# Side-chain swaps in a minibinder against a Hymenobacter DUF4878 domain-containing protein

The target, a DUF4878 domain-containing protein from Hymenobacter: MMTKCACVVMLVLLGHAFPSFGQAPSPQETEVAQAWHRLLKQLETGSLAASKELMTDTAFASLMQGVKPTAYGEALRRFAVLYQQEPLRVRLLSPTEAALEVGRLDLEAGYYPSGFRIEYRAGKWQLVAYYPSK

The starting 79-residue minibinder: SREKAERLYREGLRVLEEEYGVDVSKLERLFSVGVSSQVYYVEHNGDEFYVIIYYDPDSDELAGEVNRNGEPVFERRLR

The binder's strands lay across a mostly helical site on the target, including L48, A49 and K52, the region from M55 to A61, and P69 and T70. All structures and binding effects here were computed, and would take experiments to confirm. Each mutant was compared with the parent sequence, meaning the best design up to that point.

## 1. P72E

Binder P72, on strand 5, rested against target T70. The predicted effect of P72E on binding was favorable, and the swap was kept. Glutamate only grazed T70, so contacts did not explain the gain. Removing proline, which lacks a backbone amide hydrogen, may have suited the strand.

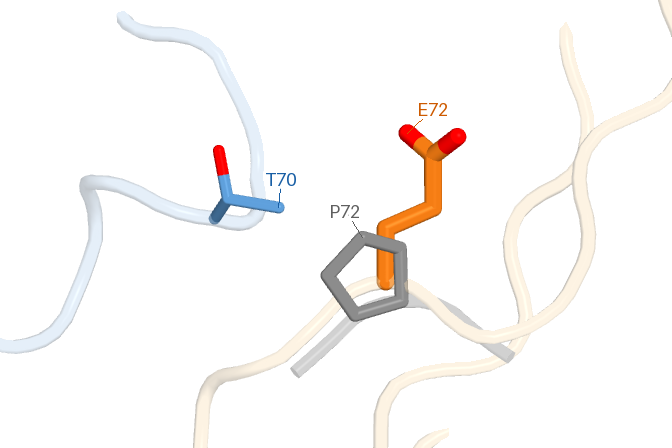
P72E beside target T70, with the old side chain gray, the new one orange and the target blue. Each close-up shows one of several predicted models, with close polar atoms joined by dashes; the discussion ignores those that don't recur across predictions.

## 2. Y41L

Binder Y41, on strand 2, lay against target A49. Compared with the parent sequence, Y41L showed essentially unchanged predicted affinity and was not kept. Leucine still reached A49, although binder L30 no longer did, suggesting that the aromatic ring was dispensable.

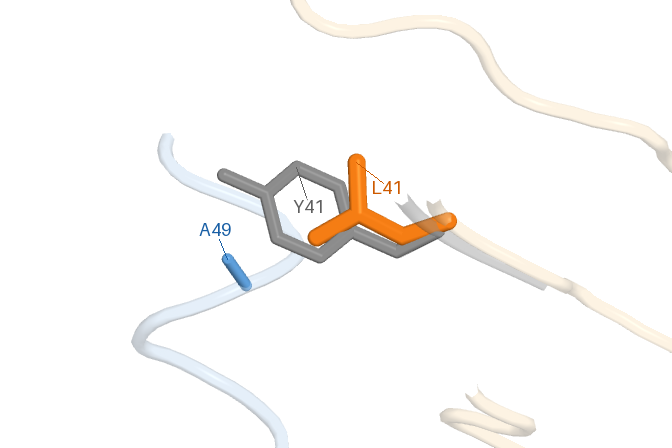
Y41L beside target A49.

## 3. I52Y

Binder I52, on strand 3, touched target P69 and Y72. With I52Y in place, the target was predicted to be engaged less well, so isoleucine stayed. Tyrosine retained both partners and added target L48, but binder F31 lost target D57 and binder E65 lost P69. Despite new contacts elsewhere, the larger ring may have unsettled the fit.

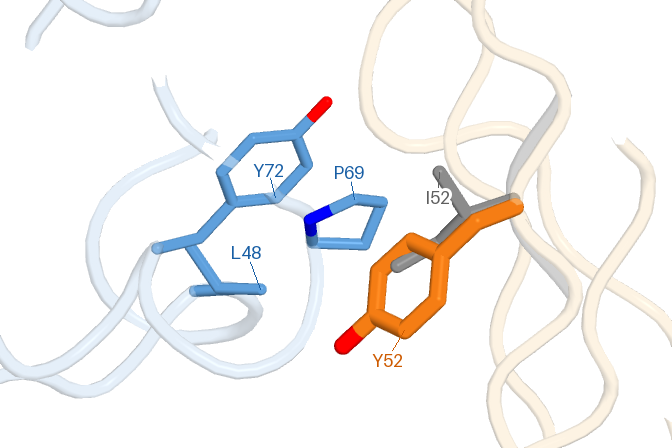
I52Y with target L48, P69 and Y72.

## 4. V33L and V39H

Binder V33, on strand 1, met target D57, while binder V39, on strand 2, met target F60. With V33L and V39H, modelled binding got far worse, and both were dropped. The mutant could not be placed reliably on the target. Losing compact, strand-favoring valines may have mattered, but neither swap was tested alone.

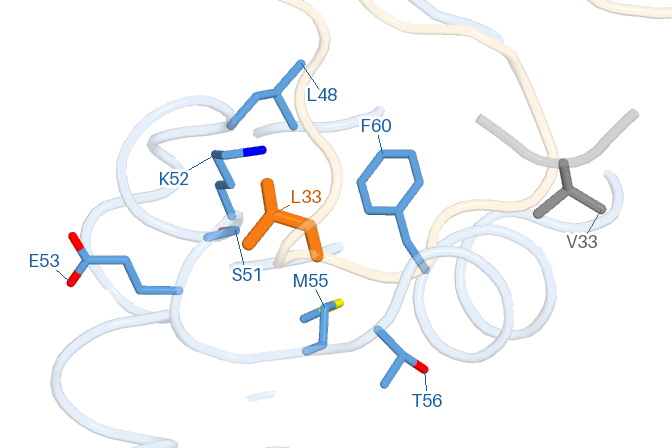
V33L laid onto the parent sequence's pose, with target residues including K52, M55 and F60.

## 5. Y50I

Binder Y50, on strand 3, packed against target L48 and hydrogen-bonded to the backbone of A49. Swapping in isoleucine left a far weaker predicted binder, which was set aside. No dependable binding arrangement emerged. Isoleucine has neither tyrosine's reach nor its hydroxyl, and probably removed an anchor.

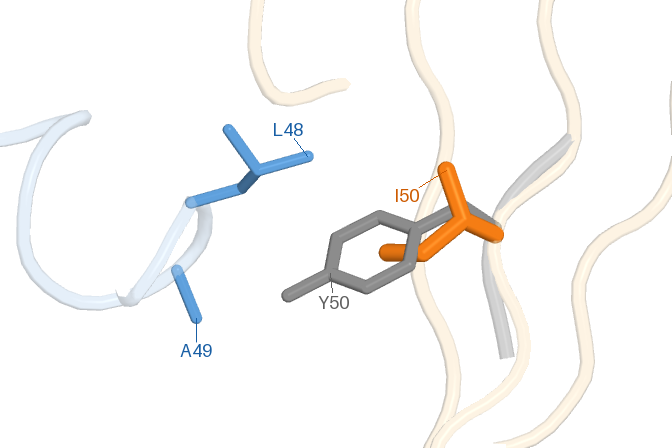
Y50I with target L48 and A49.

## 6. R29K and I52L

Binder R29, on strand 1, only brushed target K52, and binder I52 sat against target P69 and Y72. Together, R29K and I52L seemed to hurt computed binding badly and were discarded. The complex had no trustworthy geometry. Both swaps preserved chemical class, hinting that shape mattered, though their effects could not be separated.

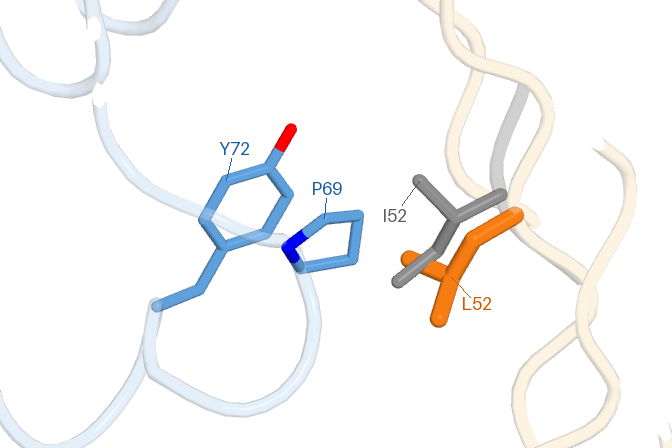
I52L with target P69 and Y72.

## 7. N67L

Binder N67, on strand 4, made glancing contact with target P69 and T70. N67L had a favorable predicted effect and joined the parent sequence. Leucine settled against both residues, probably because its hydrocarbon side chain suited the proline ring and threonine methyl better than a polar amide did.

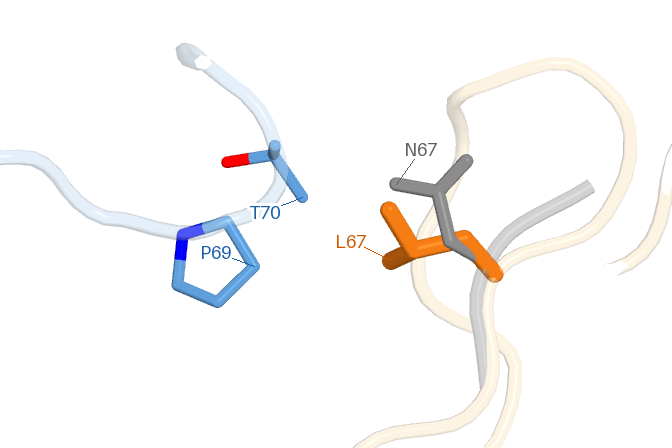
N67L with target P69 and T70.

## 8. F31W

Binder F31, on strand 1, nestled among target S51, K52, M55, D57 and F60. Relative to the parent sequence, F31W showed a large loss of predicted affinity and was rejected. The binder shifted, with tryptophan gaining target L48 but losing S51 and M55. New hydrogen bonds elsewhere did not compensate, suggesting that the indole was too bulky for this niche.

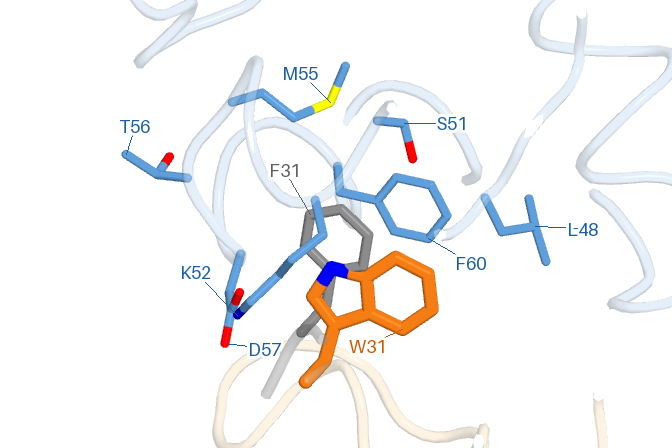
F31W among target L48, S51, K52, M55, T56, D57 and F60.

## 9. L30Y and Y50I

Binder L30, on strand 1, touched target A49 and K52, while binder Y50 held target L48 and the A49 backbone. With L30Y and Y50I in place, modelled engagement was far poorer, and neither was retained. The binder's placement was uncertain. Y50I had done similar damage alone, so little could be inferred about L30Y.

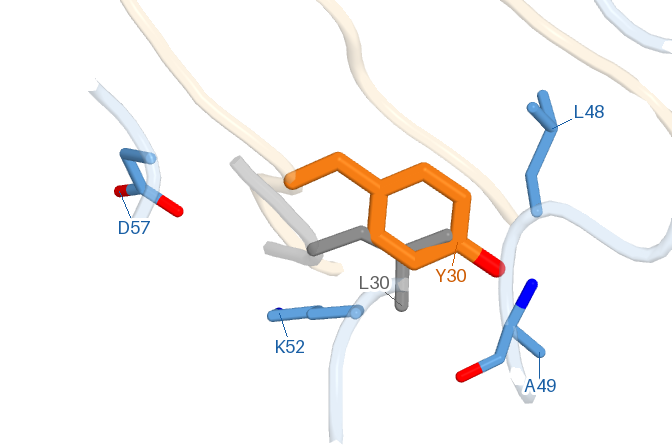
L30Y with target L48, A49, K52 and D57.

## 10. S37L and G70E

Binder S37, on strand 2, scarcely reached target A61, and binder G70, in a loop, skimmed target T70. When it came to S37L and G70E, predicted binding got better, and both were carried forward.

Leucine covered target F60 and A61, and glutamate formed a salt bridge with target R77. Binder E48 also gained a hydrogen bond to target S47, while binder V39 lost F60. Nonpolar burial and charge pairing could each have helped, but neither swap was made separately.

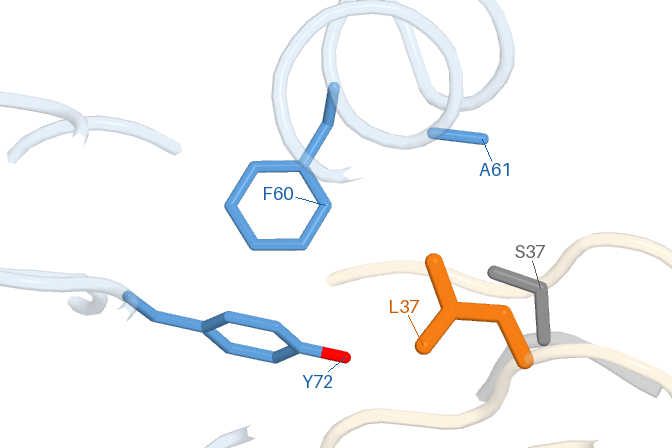
S37L with target F60, A61 and Y72.

## 11. S32D

Binder S32, on strand 1, made a backbone hydrogen bond to target D57. Swapping in aspartate left an about equally good predicted binder, so serine stayed. The bond survived, presumably because it did not depend on the side chain.

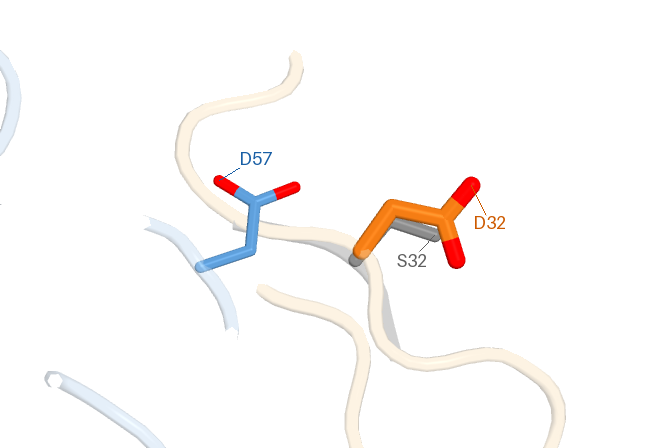
S32D beside target D57.

## 12. E65D

Binder E65, on strand 4, leaned on target P69. E65D seemed not to matter for computed binding and was not adopted. Aspartate kept the charge and the contact, so glutamate's extra methylene was apparently unnecessary.

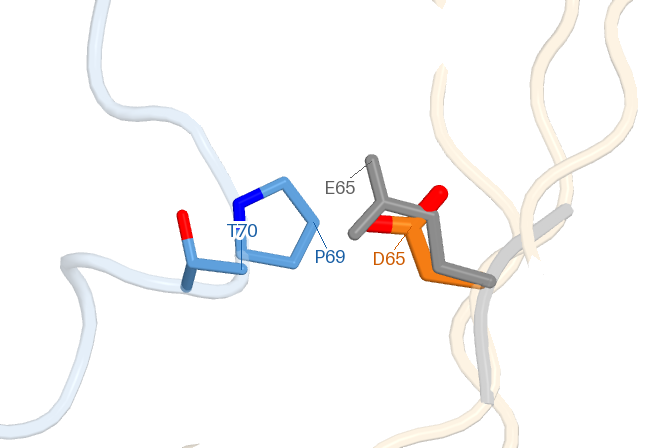
E65D with target P69 and T70.

## 13. S32H

S32H replaced the binder serine whose backbone bonded to target D57. Its predicted effect was about neutral, and the parent sequence stood. That bond persisted, again suggesting a tolerant position, although binder E48 lost its hydrogen bond to target S47.

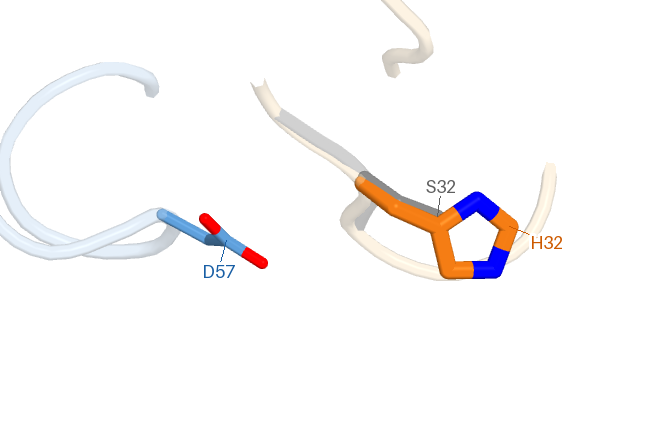
S32H beside target D57.

## 14. E70W

Binder E70 paired with target R77. Against the parent sequence, E70W showed a loss of predicted affinity and was dropped. Tryptophan lay against target L48, Y72 and G73, but the salt bridge disappeared, as did the hydrogen bond from binder Y50 to target A49. Lost charge, intrusive bulk or both could have been responsible.

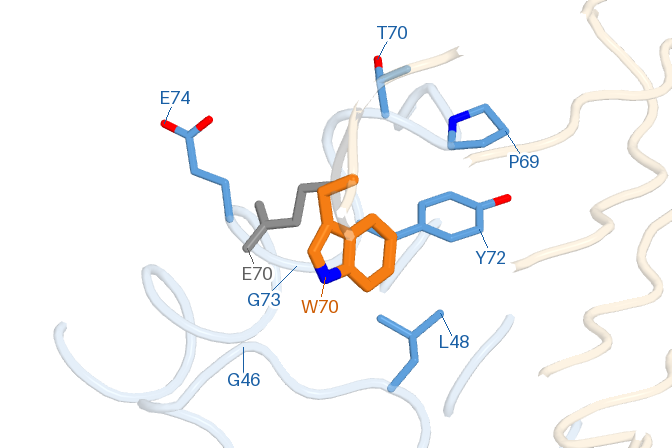
E70W with target residues including L48, Y72 and G73.

## 15. L67A

Binder L67 covered target P69 and T70. With L67A in place, the target was predicted to be held far less well, so leucine remained. Alanine made no consistent contact, though binder E75 now touched T70. Together with the asparagine comparison, this suggested a need for both nonpolar character and reach.

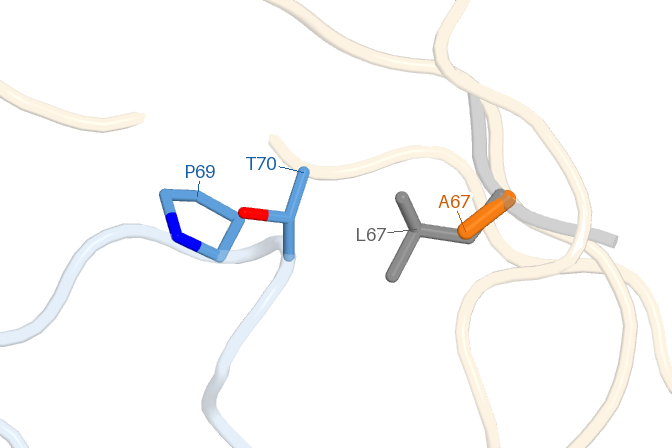
L67A with target P69 and T70.

## 16. L30V

Binder L30 contacted target L48, A49 and K52. With L30V, modelled binding stayed about where it was, and the swap was not taken up. Valine lost L48 but kept A49 and K52, which apparently sufficed.

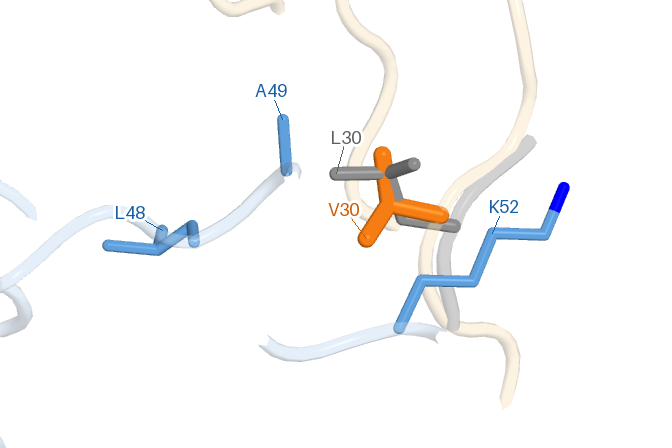
L30V with target L48, A49 and K52.

## 17. Y54W

Binder Y54, on strand 3, rested on target P69. Swapping in tryptophan left a binder of similar predicted strength, so tyrosine stayed. The larger ring kept P69 and added target K68, a contact perhaps too peripheral to help.

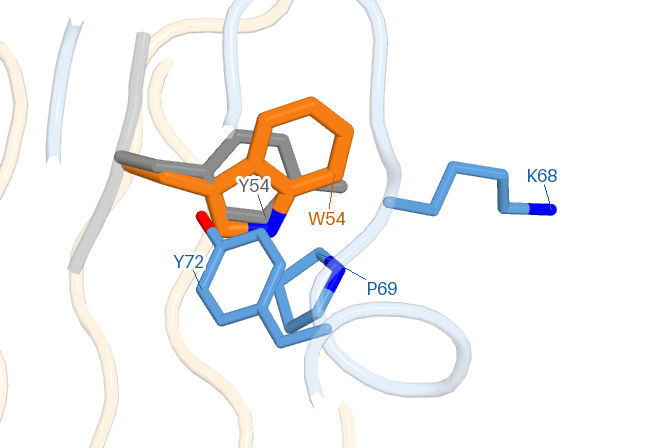
Y54W with target K68, P69 and Y72.

## The resulting design and the target's preferences

The best design was mutant 10, carrying S37L, N67L, G70E and P72E: SREKAERLYREGLRVLEEEYGVDVSKLERLFSVGVSLQVYYVEHNGDEFYVIIYYDPDSDELAGEVLRNEEEVFERRLR

It was predicted to bind far better than the start, through a confidently modelled interface.

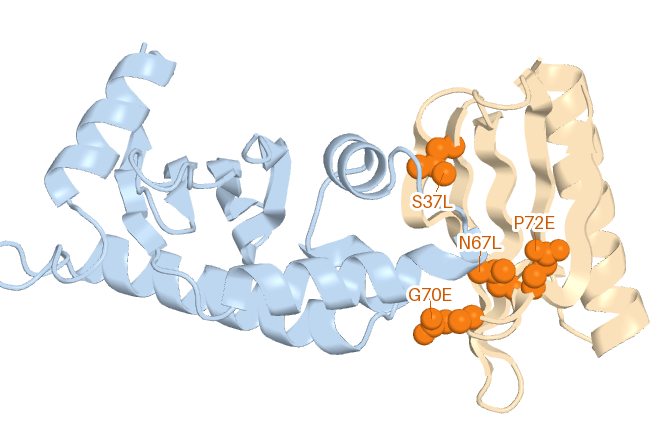
The final complex, with the target pale blue, the binder pale orange and side chains differing from the start as orange spheres.

The predictions favored a binder anchored by phenylalanine at 31, fitted between target S51 and F60, and tyrosine at 50, bonded to the target's A49 backbone. Around target P69, they favored medium-sized aliphatic side chains: isoleucine at binder 52 and leucine at 67. Binder L37, over target F60 and A61, and binder E70, facing target R77, were favored as a pair. Glutamate was preferred to proline at binder 72.

Binder positions 30, 32, 41, 54 and 65 tolerated the single swaps tried, without predicted gain. The predictions argued against bulkier aromatics at 31, 52 and 70, smaller side chains at 50 and 67, and the combinations V33L with V39H and R29K with I52L.